The target is a bacterial DNA-binding protein. Its binding site is a patch of helices and neighbouring loops, and the binder is a nanobody.

Target sequence: MADDHAEIEKTFNEAVNMAPAELEKFLDTDDSKRVGWKGEDGDGKGESVGHASGRRIVEIKRTKKADRSDDDYKHMKKVVSYVHRHLAQGGPAKDVEHSDWRYSLMNWGHDPLK

Starting nanobody: EVQLLESGGGEVQPGGSLRLSCAASGFTSSSSAMSWYRQAPGKQREWVSHIYPLDTTDYAESVKGRFTISRDNAKNTLYLQMSSLRAEDTAVYYCARLDVMRRVSGRVWGQGTLVTVKP

In silico complex, binder last:
């Protein structure tokens, strides 16, 4: 059973290395909006899964721990999994700073250059 | 000091099973991505499996369905359960910590444990 809220919070806080204001600012950029897969949940409303995740991460980070819902914890687990898997795959050989790999990770709250 | 100590290697017949262990010290393994790699004679080291925080796992295509990575957080120990072993699985198996969140640490490797699948 992987429902230990304390462990989920610990790993989420380690994975999300962008502050809420920092992430919100990135989510307003063209690079944030351009990257990521957009067809999964409703078939092209124009927002990628990653961009929506970023907005959800900001909401979670601004929610007191005692007030976080089961759905919040489900999303936090998804964030941890996404960040670890994509970091293990590694980024491009050149220009990591301006890569879609970096921008996708940043939508999920992680800047690999920090 | 961070250390990884592999054990459990040995000789088996084709189709046999082995369980490898990797005892971790100097860090909490449940907070890290941990991995198994292997190196056959004359070949480069190749990736076998990852386990991530919250126990999500990935496998190389060549071992899917035959190998299972796991860990016991109370013992700070990583495992690789190998079954349906084949001659091409013969290699020195290494565990590794992948601290991808902290780039300066890099990979930490164990000394390896030899698995020999007899023809």
């Amino acid at each position: 059973m992987a429902d230990d809220h304390a462990e989920i919070e610990k790993t989420f806080n380690e994975a999300v290395n962008m502050a809420p204001a920092e992430l919100e600012k990135f989510l307003d950029t063209d690079d944030s909006k351009r990257v990521g897969w957009k067809g999964e949940d409703g078939d092209g409303k124009g927002e990628s899964v990653g961009h929506a995740s970023g907005r959800r991460i900001v909401e979670i980070k601004r929610t007191k721990k005692a007030d976080r819902s089961d759905d919040d914890y489900k999303h936090m687990k998804k964030v941890v999994s996404y960040v670890h898997r994509h970091l293990a795959q590694g980024g491009p050989a050149k220009d990591v700073e301006h890569s879609d790999w970096r921008y996708s990770l940043m939508n999920w709250g992680h800047d690999p250059l920090k | 000091e961070v250390q990884l100590l592999e054990s459990g290697g040995g000789e088996v017949q084709p189709g046999g099973s082995l369980r490898l262990s990797c005892a971790a010290s100097g860090f909490t393994s449940s907070s890290s991505a941990m991995s198994w790699y292997r190196q056959a004679p004359g070949k480069q080291r190749e990736w076998v499996s990852h386990i991530y925080p919250l126990d999500t796992t990935d496998y190389a295509e060549s071992v899917k369905g035959r190998f299972t990575i796991s860990r016991d957080n109370a013992k700070n120990t990583l495992y690789l359960q190998m079954s349906s072993l084949r001659a091409e699985d013969t290699a020195v198996y290494y565990c590794a910590r992948l601290d991808v969140m902290r780039r300066v640490s890099g990979r930490v490797w164990g000394q390896g444990t030899l698995v020999t699948v007899k023809p």

Numbering runs sequentially along each chain, not by an antibody scheme. All structures and binding outcomes here come from computation rather than measurement.

Initially, the binder's CDR2 loop rests Tyr52 and Pro53 against target His84, sets Leu54 by target Glu7 and Val80, and forms a salt bridge from Asp58 to target Arg85. In CDR3, Val100 and Met101 meet target Leu87. Each variant is built from and compared with the best design so far, the incumbent.

What does Y52D/P53S do in CDR2?

Prediction: Computed binding holds about level, and the incumbent stays. Binder Asp52 keeps target His84 but loses Arg85, while Ser53 only grazes the surface. The pose shifts, and new contacts, including binder Trp47 against target Arg85, may offset the losses.

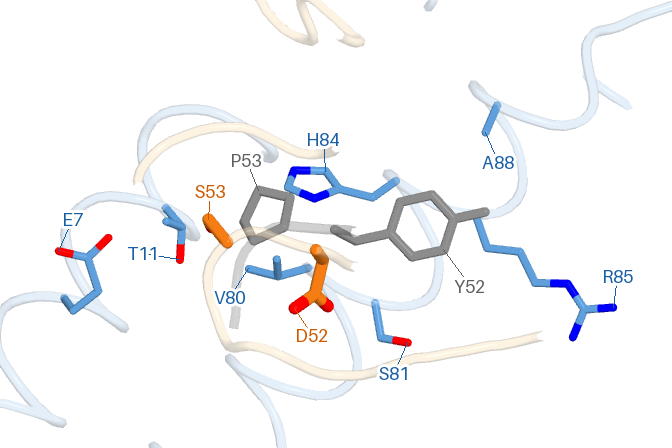
Y52D/P53S near target His84 and Arg85, with old side chains gray, new ones orange and target residues blue. Only one of the repeated predictions is pictured each time, with dashes for its possible hydrogen bonds; only those that persist from model to model count as bonds in the text.

How does Y52F/V100I/R103Y fare across CDR2 and CDR3?

Prediction: Computed binding goes up, making this the incumbent. Where binder Arg103 skimmed target Pro112 and Leu113, tyrosine lies against target Val96 and Trp101, plausible partners for an aromatic ring. Binder Phe52 and Ile100 both gain target Ala88, so no single substitution can take the credit.

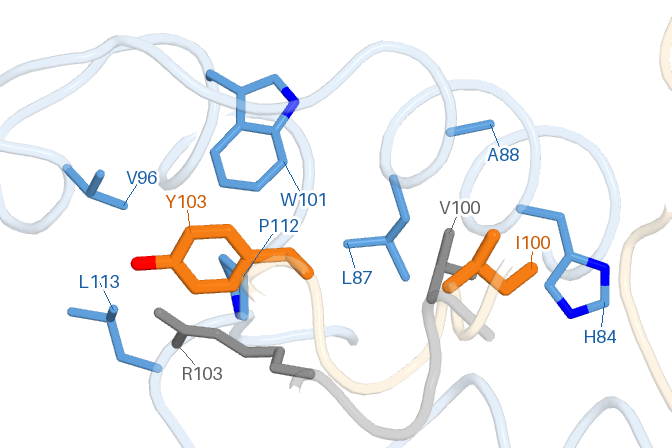
R103Y and V100I near target His84, Val96 and Trp101, with the old binder laid onto the new pose.

What follows from A33V in CDR1?

Prediction: Computed binding goes up sharply, and Val33 is carried forward. The alanine had no steady contact, and valine only brushes target His84 and Ala88, so the benefit may be indirect. The binder resettles, bringing its Leu98 and Ile100 onto target Leu87 and its Met101 onto target Glu14.

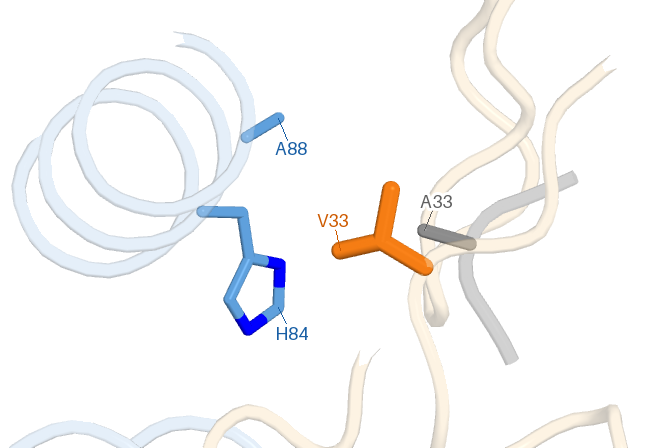
A33V beside target His84 and Ala88.

What happens with Y103S in CDR3?

Prediction: Computed binding goes down. In the incumbent, Tyr103 nestles among target Leu87, Gly90, Trp101 and Pro112 and hydrogen-bonds to the Gly91 backbone. Serine retains only Leu87, apparently too short to span this patch.

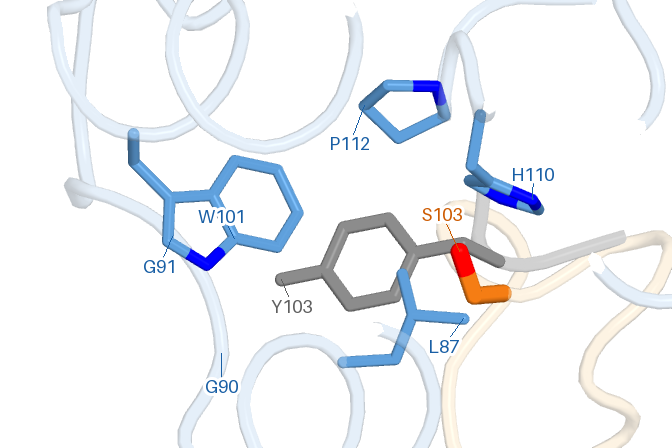
Y103S among target Leu87, Gly91, Trp101 and Pro112.

And L54H/T57Q/I100W?

Prediction: Computed binding goes far down. Binder Leu54 had touched target Glu7, Thr11 and Val80, Thr57 had grazed target Arg85, and Ile100 had met target Glu14, His84 and Leu87. No reliable pose emerges, so crowding by the larger side chains is only a guess.

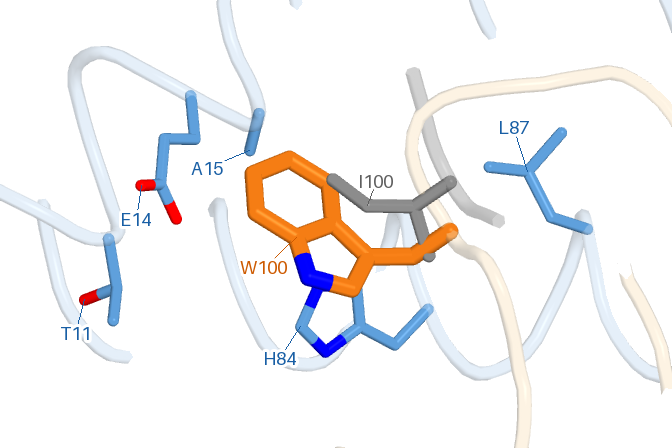
I100W with target Glu14, His84 and Leu87.

What does L54S do alone?

Prediction: It sends computed binding steeply down, and the binder cannot be placed with confidence. Leucine's nonpolar reach toward target Thr11 and Val80 probably helps anchor CDR2, something a small polar serine cannot supply.

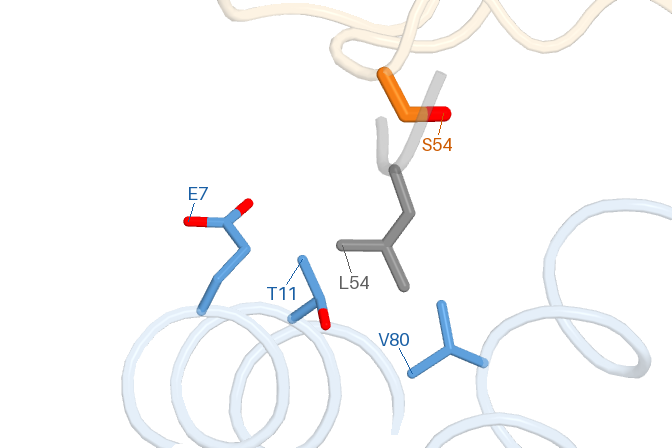
L54S with target Glu7, Thr11 and Val80.

How about Y103S/R107I, both in CDR3?

Prediction: Computed binding goes down heavily. The pose moves, neither new residue holds a steady contact, and binder Arg107's hydrogen bond to the target Ala88 backbone disappears. The drop exceeds that of Y103S alone, suggesting that the arginine contributes too.

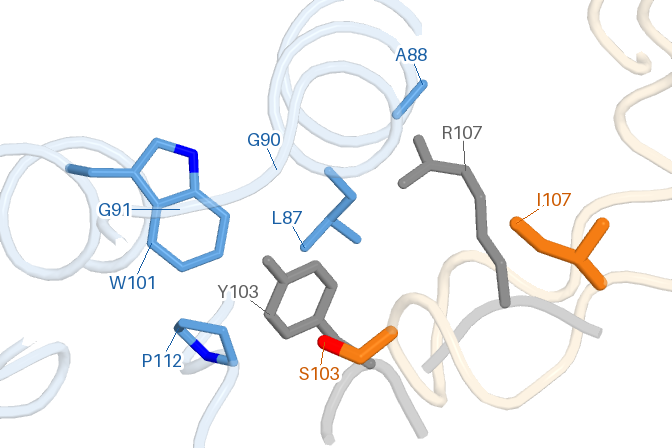
Y103S/R107I near target Ala88, Gly91 and Trp101.

Where does Y103L lead?

Prediction: Far down goes computed binding. Leucine still meets target Trp101 and Pro112 but gives up Leu87, Gly90 and the Gly91 hydrogen bond. Hydrophobic character alone seems insufficient here.

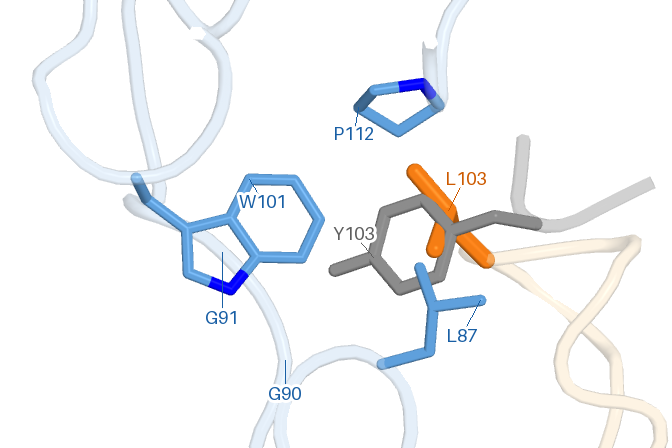
Y103L near target Trp101 and Pro112.

What about an amide there, with Y103N?

Prediction: Computed binding goes down sharply. Asparagine keeps none of tyrosine's contacts, and as the pose shifts, binder Leu98 leaves target Leu87. Polarity seems no substitute for the ring, though the contacts do not fully explain why serine costs less than both asparagine and leucine.

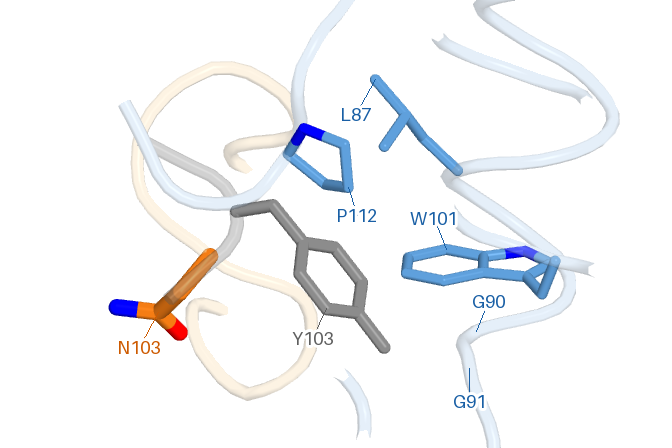
Y103N with target Leu87, Gly91 and Trp101.

What comes of F52Y/I100V, which restores two starting residues?

Prediction: Computed binding goes up, and this variant becomes the incumbent. Binder Tyr52 keeps target His84 and Arg85 but lets go of Ala88, while binder Val100 keeps target His84 and Leu87 but drops Glu14. These contacts do not explain the gain, and either substitution could be responsible.

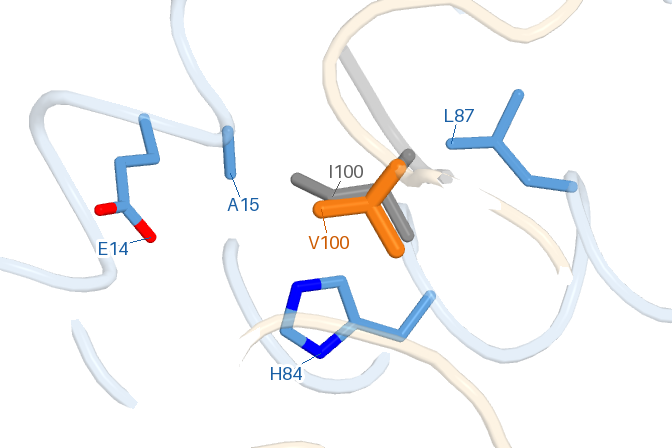
I100V near target Glu14, His84 and Leu87.

How does H50V/M101Y/R107M compare?

Prediction: Computed binding goes a long way down, with no trustworthy pose. Binder His50 and Arg107 had both engaged target Ala88, and binder Met101 had leaned on target Glu14. Methionine's side chain cannot donate arginine's hydrogen bond, one possible cause among several.

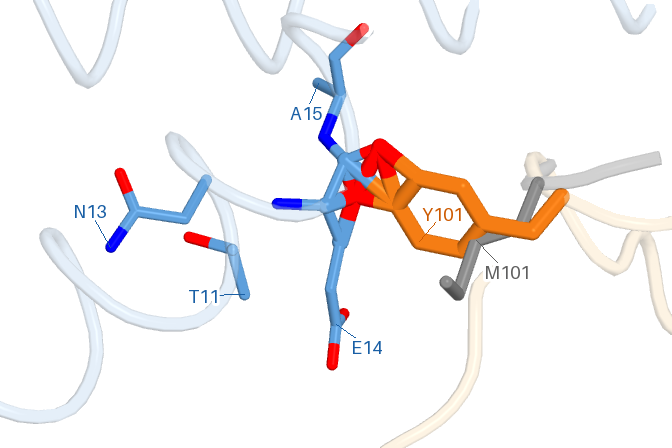
M101Y with target Thr11, Glu14 and Ala15.

And H50Y/P53S/M101Y?

Prediction: Computed binding goes down steeply. Binder Tyr101 gains hydrogen bonds to target His84 and the Ala15 backbone, but binder Tyr50 loses target Ala88 and Ser53 only skims target His84. In the shifted pose, binder Tyr103 also loses its bond to target Gly91. Local gains appear to be outweighed elsewhere.

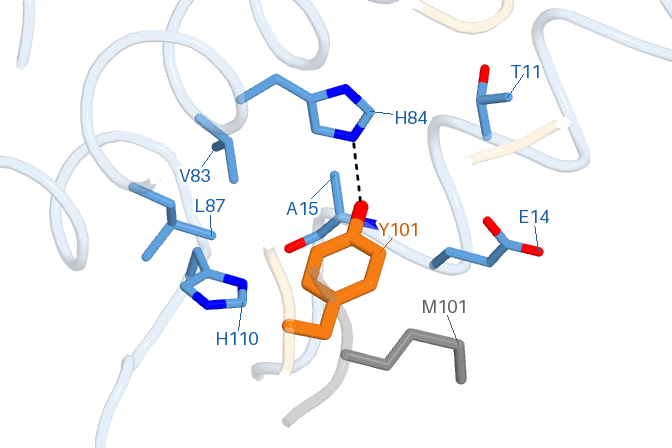
M101Y among target Glu14, Ala15, His84 and His110.

What is the effect of L54N/D58T in CDR2?

Prediction: Computed binding goes down by a wide margin. The nanobody docks differently, with Asn54 bonding to the backbone of target Gln89 and Gly91, and Thr58 meeting target Val96 and Leu113. Losing both leucine's packing and the salt bridge to target Arg85 plausibly unseats CDR2.

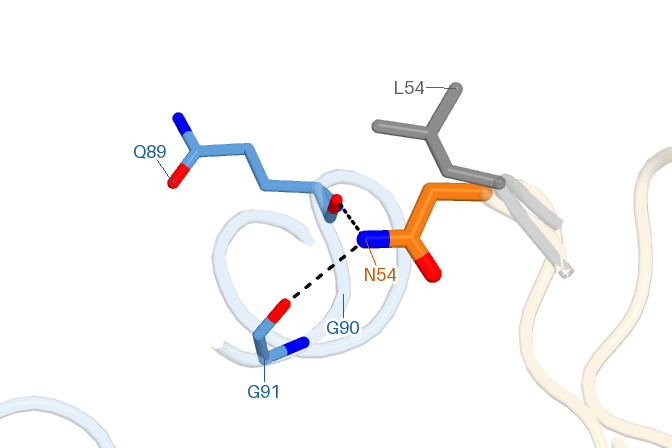
L54N near target Gln89, Gly90 and Gly91, with the old binder laid onto the new pose.

What does Y52R/Y103R bring?

Prediction: It drives computed binding far down and leaves the pose uncertain. Flexible cations replace the rings that lay on target His84 and Arg85 and on target Trp101 and Pro112. Lost packing, or repulsion between binder Arg52 and target Arg85, could contribute.

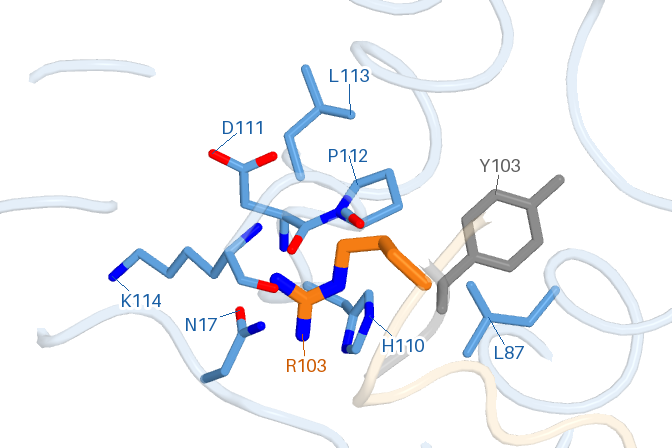
Y103R near target Leu87, His110 and Pro112, with the variant laid onto the earlier design's pose.

How does T57D/Y103I turn out?

Prediction: Computed binding goes down greatly. Binder position 57 grazes target Arg85 before and after. Binder Ile103 retains target Leu87 and Trp101 but loses Gly90, Gly91 and Pro112, making it the likelier, though unproven, cause.

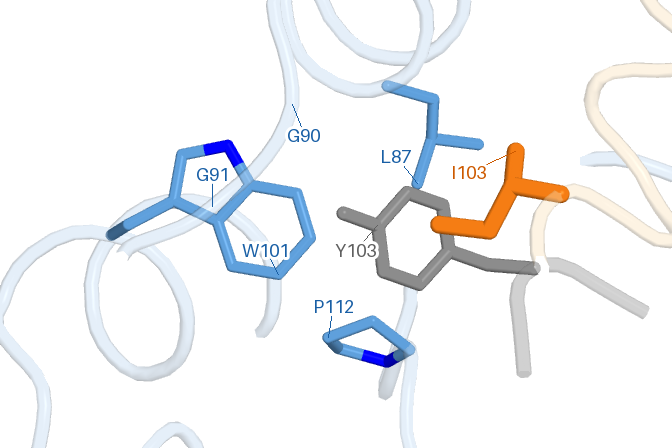
Y103I near target Leu87 and Trp101.

What results from Y103F/R107H?

Prediction: Computed binding goes sharply down as the pose shifts. Lacking tyrosine's hydroxyl, binder Phe103 touches only target Pro112, while binder His107 finds no steady partner. The hydrogen bonds to target Gly91 and Ala88 vanish together, so the hydroxyl's own worth is unresolved.

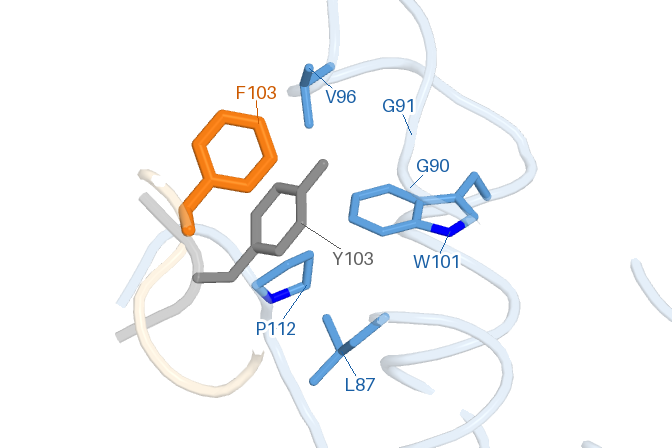
Y103F with target Gly91, Trp101 and Pro112.

What does trimming one carbon with L54V do?

Prediction: Computed binding goes far down. Valine loses target Glu7, Thr11 and Val80, and the repositioned binder's Tyr103 leaves target Leu87 and Gly90. Since valine is also nonpolar, leucine's length and shape probably matter.

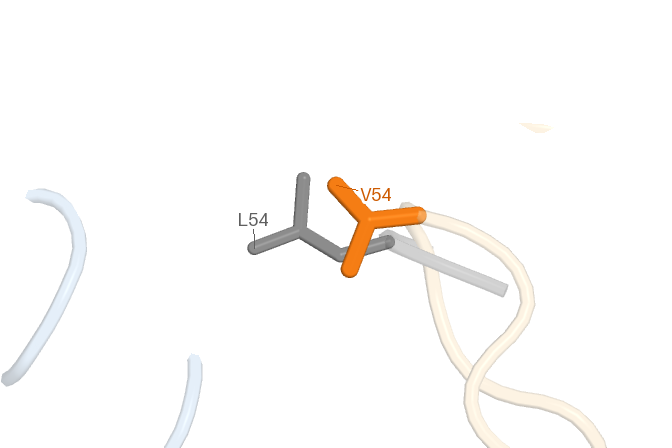
L54V, with the old binder laid onto the new pose and no target residue close enough to draw.

And R107K, which keeps the positive charge?

Prediction: This takes computed binding steeply down. Lysine does not maintain the bond to the target Ala88 backbone, and in the altered pose binder His50, Leu98 and Met101 lose contacts too. Arginine's reach and guanidinium group seem to matter beyond charge.

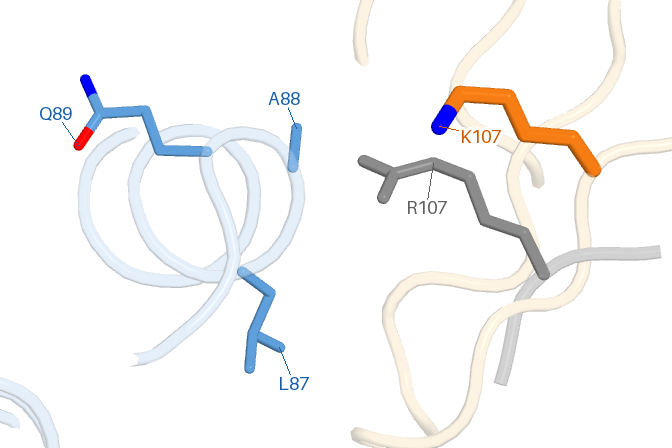
R107K near target Leu87, Ala88 and Gln89.

The best design overall is the incumbent produced by F52Y/I100V. It differs from the start only by A33V/R103Y, with far higher computed binding and a confidently predicted interface.

Final nanobody: EVQLLESGGGEVQPGGSLRLSCAASGFTSSSSVMSWYRQAPGKQREWVSHIYPLDTTDYAESVKGRFTISRDNAKNTLYLQMSSLRAEDTAVYYCARLDVMRYVSGRVWGQGTLVTVKP

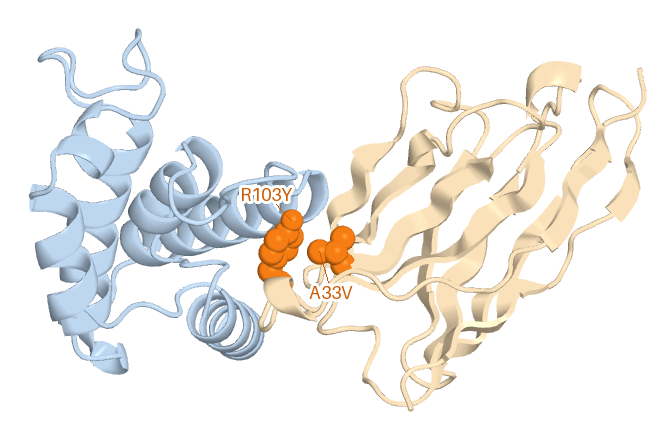
The final complex, with the target pale blue, the binder pale orange and the A33V/R103Y side chains as orange spheres.

Against this target, the predictions favor a binder that covers the target helix from His84 to Ala88 and holds on at both sides. In CDR2, that means leucine at 54 reaching target Thr11 and Val80, alongside His50 on target Ala88 and an acidic Asp58 facing target Arg85. Binder Tyr52 and Pro53 cover target His84, although replacing both made little difference in the starting design. In CDR1, valine is preferred to alanine at 33.

In CDR3, the favored design puts nonpolar Leu98 and Val100 on target Leu87, tyrosine at 103 for ring packing plus a bond to target Gly91, and arginine at 107 for the target Ala88 backbone. The predictions argue against shorter or polar residues at binder position 54, against replacing Tyr103, and against assuming that a similar side chain, such as lysine at 107, will do the same job.